Designing a minibinder against a rosid C2 domain-containing protein

The target is a C2 domain-containing protein from rosids, possibly just one domain of it: MAANFQTLEITVISAGNLQLNRKPISKNTSVTVRTDTNSQFRTTNMDTEGGAYPQWNEKLVLDLPTHSKSITVEVQCQTSYGVRTFATATIPASDFVGGYVPEGYLHFLSYRLRDYKGEKNGIINISVRMKVPEMYSSCESSTTVSPSMMGFPAAGNNSFGGNIAIGVPVWYGAYQKNY

The starting design is a 64-residue minibinder: MDFTKPREVTLNGKTYTAQGEINDPDNPDRLLHVRFLEPATPEDLVDFFKQFEFVDGKYIYIGQ

Predicted starting complex, target first:
Amino acid sequence: MAANFQTLEITVISAGNLQLNRKPISKNTSVTVRTDTNSQFRTTNMDTEGGAYPQWNEKLVLDLPTHSKSITVEVQCQTSYGVRTFATATIPASDFVGGYVPEGYLHFLSYRLRDYKGEKNGIINISVRMKVPEMYSSCESSTTVSPSMMGFPAAGNNSFGGNIAIGVPVWYGAYQKNY
Amino acid sequence: MDFTKPREVTLNGKTYTAQGEINDPDNPDRLLHVRFLEPATPEDLVDFFKQFEFVDGKYIYIGQ
Repeated sequence: MAANFQTLEITVISAGNLQLNRKPISKNTSVTVRTDTNSQFRTTNMDTEGGAYPQWNEKLVLDLPTHSKSITVEVQCQTSYGVRTFATATIPASDFVGGYVPEGYLHFLSYRLRDYKGEKNGIINISVRMKVPEMYSSCESSTTVSPSMMGFPAAGNNSFGGNIAIGVPVWYGAYQKNY
Repeated sequence: MDFTKPREVTLNGKTYTAQGEINDPDNPDRLLHVRFLEPATPEDLVDFFKQFEFVDGKYIYIGQ
């Protein structure tokens, strides 16, 4: 692949058993997902109702560098001084990139969150998918401009009949994705 | 009771093929990793999570 990034779709679904100062959290919370090598990140809206069991159900889209080894999930609470991270998880990219699992599969993951001392603090539930680039998966859709370059009708006829496909070793739906 | 072999799950009346690991002993922070052959909506994933129960520090699949 010539690109240095792959598109990562992450749905931040929910968290559970979140604590602050050893008590169930009652503050509003959000989640930031961050790449390990660069500071690309995306943040959910605040959950205002779930307390220690928030539900965001929010899809985030990030560009993941091809050399990234992990993503970080940071759970944050609203304070009077702004947003403060209090629990994190590091998810290895091998859970959703490469290996023996085809791209495009949806990965449902539940990870233990930890505080800055490394002690357990809740769990986070996400889904992750590496989005197949449109150029490789469906670029033949309606975007086959009938190339106006091919408007050679005989008597108003475009000569589909033959066969344009014959002269071009066009394979595997580069032009015909859908049967 | 596990997902090491592909199996069907029903989420909101829809059938998905799922395979994965529960309570990975080699990565204790990864409590659940399930791969779906078909894309699932956020609402379906919420239903999927309800099919697990956390008992004695481990997930148990209680769906059917």

All structures here are computed, and every statement about binding is a prediction from a modeled interface, not a measurement.

The binder lays its third strand alongside a target strand. Binder L31, L32, V34 and F36 make backbone hydrogen bonds with target S110, F108 and L106. In the preceding loop, binder D29 forms a salt bridge with target R114, and binder R30 with target D95. Binder H33 hydrogen-bonds to target H107 and the backbone of target D95. From the first helix, binder F48 and F49 rest against target F108, while binder Y59 hydrogen-bonds to target S110.

Each mutant carries substitutions in the binder and is compared with the reference, the best design so far.

1. If D29A and R35E are made, binding is predicted to improve. Alanine in the loop gives up the salt bridge to target R114 but keeps the backbone bond to target R112. On the strand, glutamate stays against target H107 and trades target Y105 for V101. These contacts do not readily explain the gain. The mutant becomes the reference.

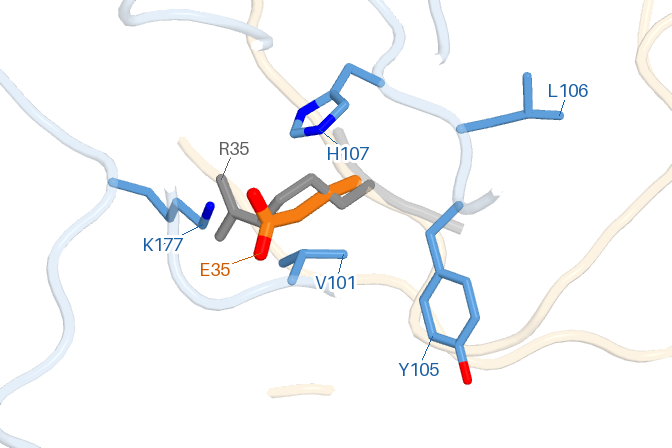
R35E near target V101, Y105 and H107, with the old side chain gray, the new one orange and target residues blue. Only one of the repeated predictions is pictured each time, with dashes for its possible hydrogen bonds; some don't hold up in repeat predictions, and the text doesn't count them.

2. R30Q, L32Y and Y59E are predicted to give far looser binding than the reference, and the model cannot place this mutant reliably. Glutamine lacks the charge that pairs binder R30 with target D95. Tyrosine adds bulk beside target F108, and glutamate removes the ring lying against target S110 and I123. Any of these could be responsible.

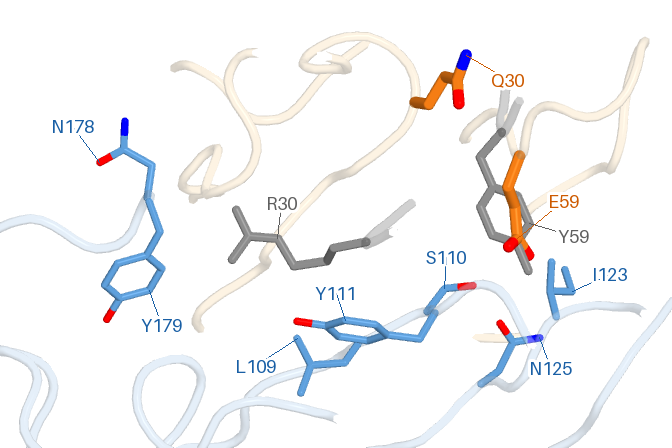
Y59E and R30Q, laid onto the earlier pose, near target L109, S110, Y111, I123 and N125.

3. Given H33F and E35A, the model expects greatly diminished binding, and the binder shifts. Phenylalanine touches target H107 and L109 but cannot make histidine's hydrogen bonds to target H107 and the D95 backbone. Alanine loses target V101. A ring without polar atoms may therefore be insufficient at position 33.

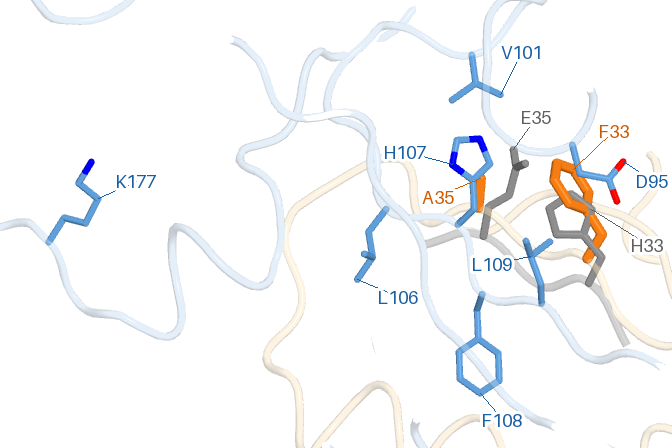
H33F and E35A near target D95, V101, H107 and L109.

4. The A29V, F48D, G57D mutant is expected to bind far less avidly than the reference, with no dependable placement. Aspartate replaces a helix ring that rests on target F108, and burying a charge there would plausibly be costly. The loop substitutions, valine near target Y111 and aspartate near target R112, may also contribute.

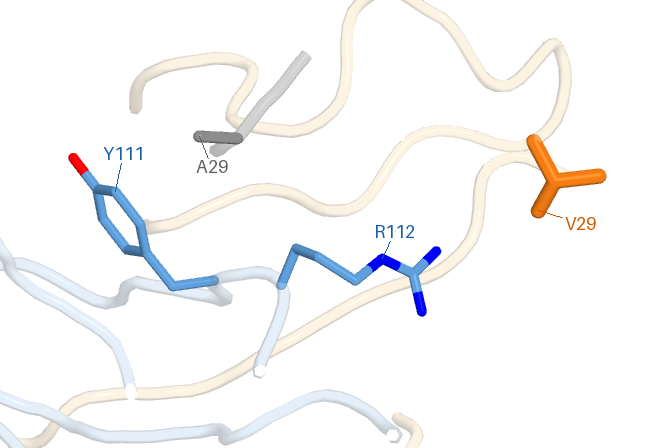
A29V, laid onto the earlier pose, near target Y111 and R112.

5. According to the model, R30W with L37D sharply decreases binding and leaves the pose uncertain. Tryptophan cannot reproduce arginine's salt bridge to target D95. Binder L37, in a loop, only grazes target Y105, so position 30 is the likelier cause.

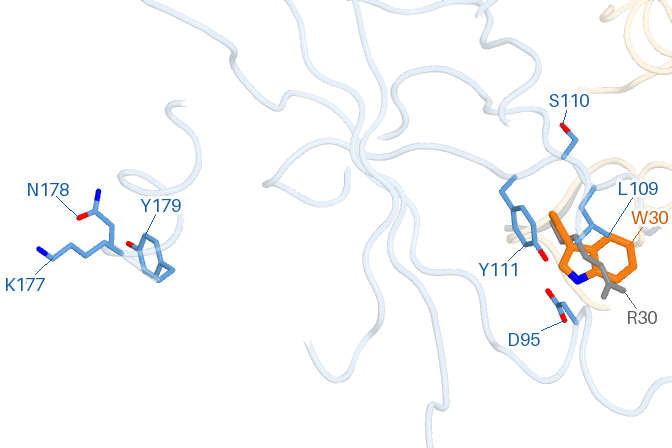
R30W near target D95, L109 and Y111.

6. For predicted binding, E38Y, P39L and V46F are very harmful, and no trustworthy pose emerges. All three sit in loops: binder E38 and P39 by target Y105, and binder V46 against target N57. Larger side chains may crowd this edge, and losing proline may loosen the loop.

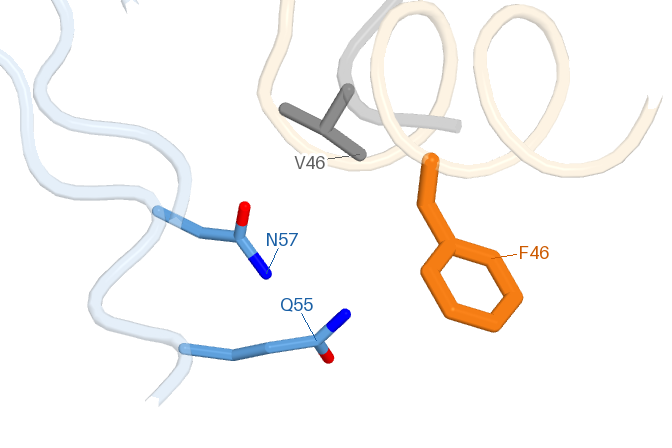
V46F, laid onto the earlier pose, near target Q55 and N57.

7. With L31T, T41I and F49E, binding is predicted to be badly compromised, and the binder's position is unresolved. Threonine shortens a strand side chain touching target S110 and I123, while binder T41 only brushes target L106. The likeliest culprit is glutamate, which puts a charge where binder F49 covers target I13, F108 and N125.

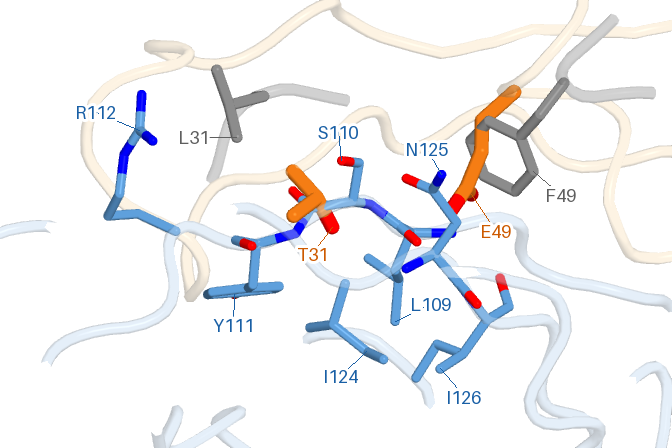
F49E and L31T, laid onto the earlier pose, near target L109, S110, R112 and N125.

8. A29D, E35R and V46P are predicted to give tighter binding than the reference. Aspartate forms salt bridges with target R112 and R114, arginine keeps contact with target V101 and H107, and proline lightly touches target I13 and N57. This mutant becomes the reference. It differs from the starting design only by V46P, so proline accounts for the predicted gain over the start, perhaps by stiffening the loop before the helix.

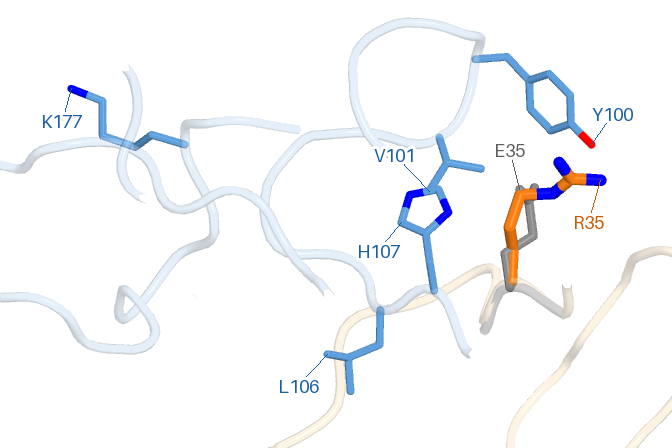
E35R near target Y100, V101 and H107.

9. Given E38D and F49K, the model expects much weaker binding. The binder moves, and neither new side chain holds a lasting contact. Binder E38 merely skims target Y105 in the reference, whereas F49 spans target I13, F108, L109, S110 and N125. Lysine seems a poor replacement on this largely nonpolar patch.

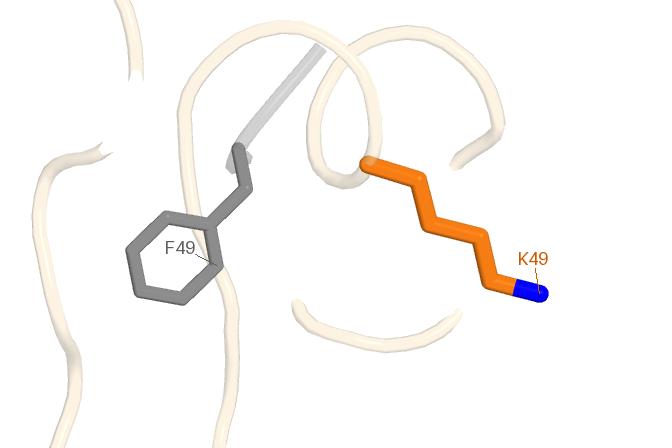
F49K, with the old binder laid onto the new pose and no target residue close enough to draw.

10. The D29E, F49K, Y59N mutant is expected to bind far less avidly, and the model settles on no pose. Glutamate preserves the charge facing target R112 and R114 but lengthens its reach. Asparagine is much shorter than the tyrosine that hydrogen-bonds to target S110 and N125. F49K, shared with the previous mutant, is again the main suspect.

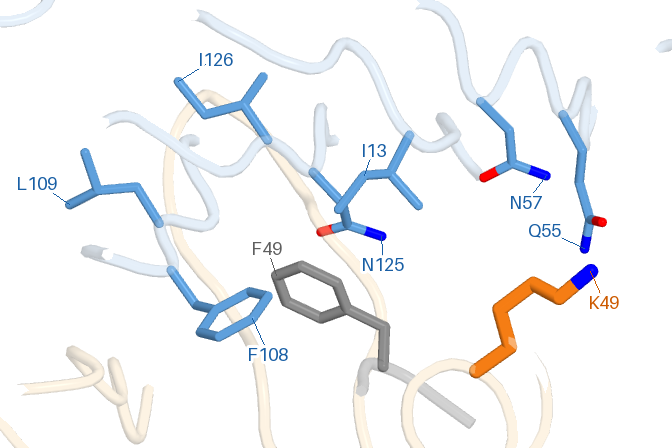
F49K, laid onto the earlier pose, near target I13, F108, L109 and N125.

11. According to the model, D29W with R30N greatly decreases binding. Tryptophan lies against target R112, R114 and K120, and asparagine hydrogen-bonds to target D95 and Y111, but the salt bridges of both positions disappear. Since mutant 1 tolerates an uncharged residue at 29, the loss of R30 or the bulk of tryptophan may matter more.

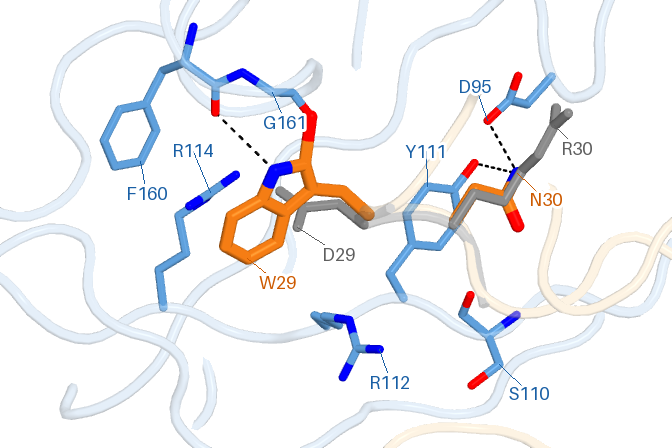
D29W and R30N near target D95, Y111, R112 and R114.

12. For predicted binding, L45A, F48E and F49R are severely harmful, leaving no credible placement. All three original side chains touch target F108. Shrinking one and charging the others presumably dismantles the hydrophobic cover over that ring.

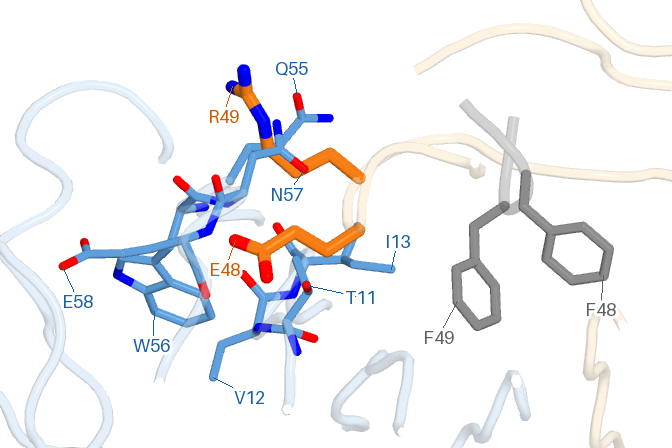
F49R and F48E, laid onto the earlier pose, near target T11, I13, Q55 and N57.

13. If H33R, E38M and F48V are made, binding is expected to be much compromised. Arginine gains a salt bridge to target D95 but loses histidine's hydrogen bonds, and the binder shifts. Methionine only brushes target Y105. Valine still reaches target F108, although binder L32 no longer does. A new salt bridge does not guarantee a better fit.

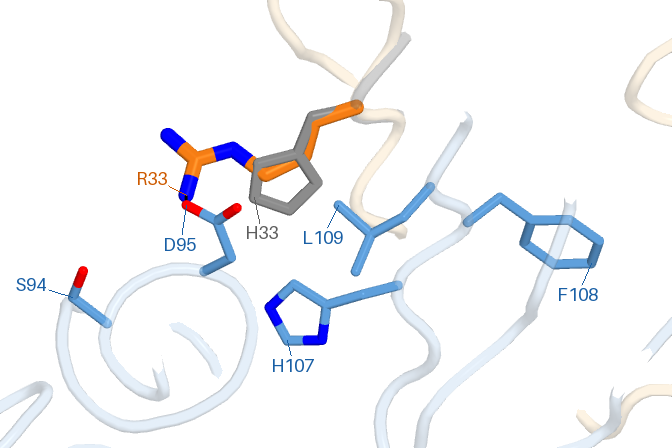
H33R near target D95, H107 and L109.

14. L31T with F36M is indistinguishable in predicted binding from the reference, which stays. Threonine exchanges nonpolar contacts with target R112 and I123 for hydrogen bonds to target S110. Methionine keeps the backbone bond to target L106 and the contact with F108. This tolerance suggests that L31T is not the main problem in mutant 7.

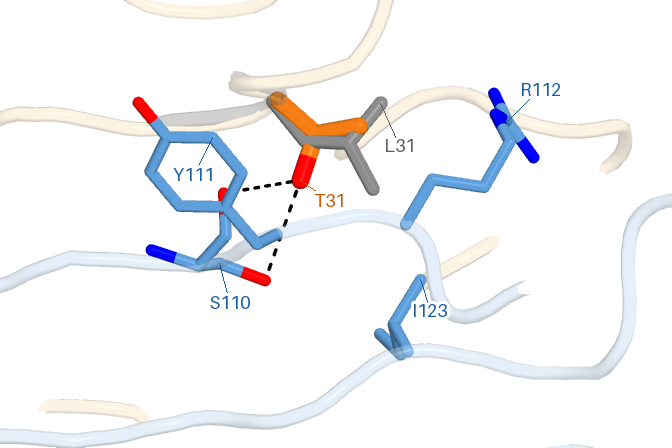
L31T near target S110, R112 and I123.

15. Given L32Q, F49H and Y59E, the model expects greatly diminished binding. Glutamate gains a salt bridge to target R112 but loses the hydrogen bonds to target S110 and N125. Glutamine and histidine both lose target F108, as do the unchanged binder F36 and L45. Uncovering that ring probably outweighs the new charge pair.

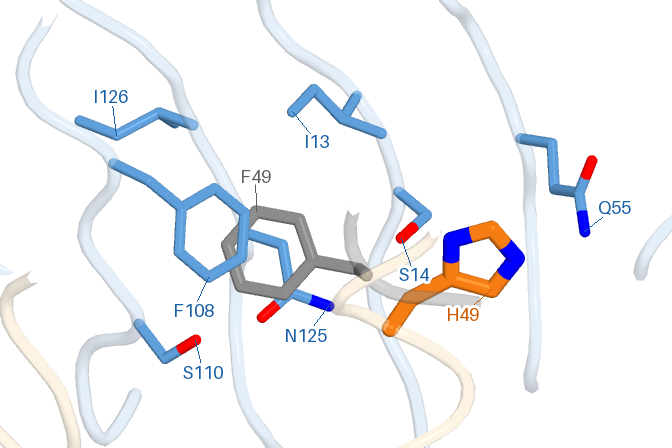
F49H near target I13, S14, Q55, F108 and N125.

16. The L31N, L45V, P46T mutant is predicted to bind more avidly than the reference, and replaces it. Asparagine keeps the backbone pairing, adds a hydrogen bond to target S110 and touches target Y111. Valine retains target F108 while releasing L106, and threonine sits more closely against target N57. Polar side chains plausibly suit the target's serine and asparagine, but no single substitution can be credited.

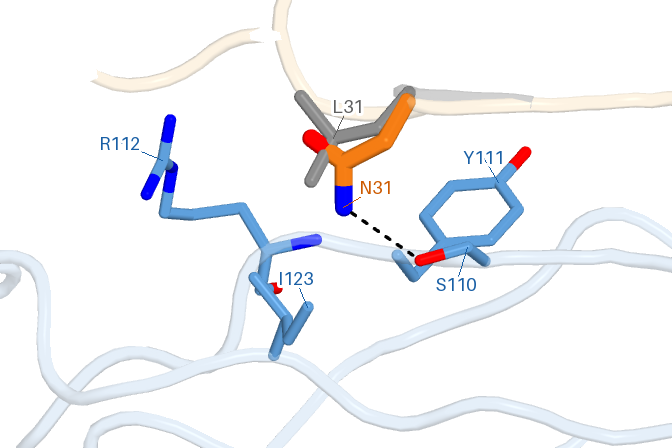
L31N near target S110, Y111 and R112.

17. According to the model, N31A, E38Q and F54M leave binding about the same, so the reference stays. Alanine drops the side-chain hydrogen bond to target S110 but keeps the backbone bond. Glutamine, like glutamate, only skims target Y105, and methionine loosens the fourth strand's contact with target I123. New backbone bonds from binder P28 and G57 to target R112 may compensate.

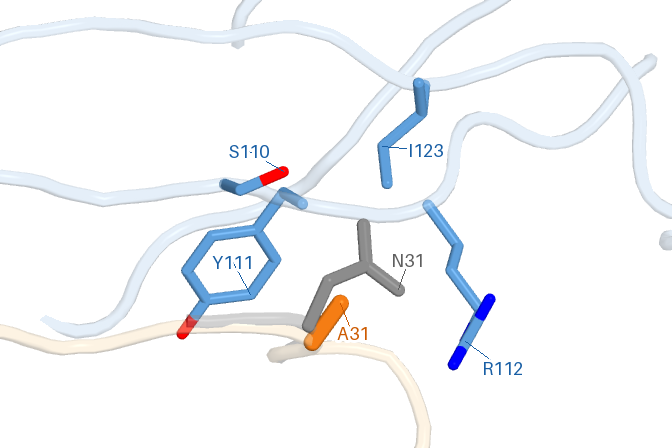
N31A near target S110, Y111 and I123.

18. For predicted binding, N27Q, K50Q and Y59F are inconsequential, and the reference stays. The glutamines lose only faint contacts with target Y111 and Q55. Phenylalanine gives up the hydrogen bond to target N125 but still lies against target S110 and I123, suggesting that the ring matters more than its hydroxyl.

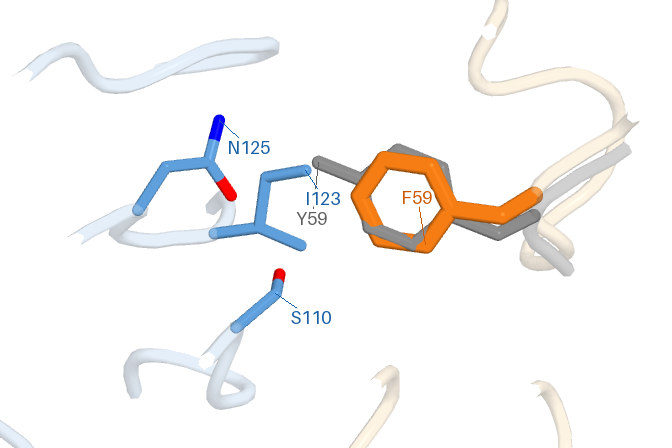
Y59F near target S110, I123 and N125.

The best design overall is mutant 16: MDFTKPREVTLNGKTYTAQGEINDPDNPDRNLHVRFLEPATPEDVTDFFKQFEFVDGKYIYIGQ

It differs from the start by L31N, L45V and V46T, and is predicted to bind far better, with a confidently modeled interface.

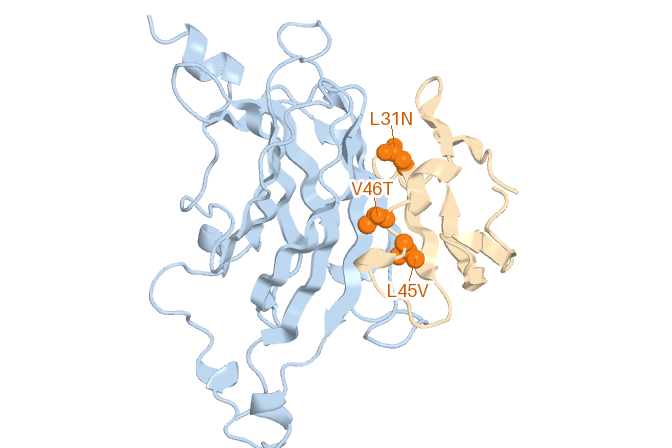
The final complex, target pale blue and binder pale orange, with side chains that differ from the start as orange spheres.

The predictions favor a binder that pairs its strand with target L106 through R112 and covers target F108 with nonpolar side chains. That means keeping binder L32, F48 and especially F49, with phenylalanine or methionine at 36 and leucine or valine at 45. Beside target D95 they favor binder R30 for its salt bridge and H33 for its hydrogen bonds. At binder position 59 they favor an aromatic ring against target S110 and I123. These preferences are inferred from substitutions made in combination.

Other binder positions allow more choice. Position 31 accepts leucine, threonine, asparagine or alanine, with the backbone bond intact. The best design has aspartate at 29, facing target R114, and arginine at 35, against target Y100, V101 and H107, though neither charge appears essential. Proline and threonine at 46 both occur in designs with improved predictions.

The predictions argue against charged or polar groups in the cluster around target F108, against replacing binder R30 or H33, and, more tentatively, against bulky residues in the loops by target Y105 and N57.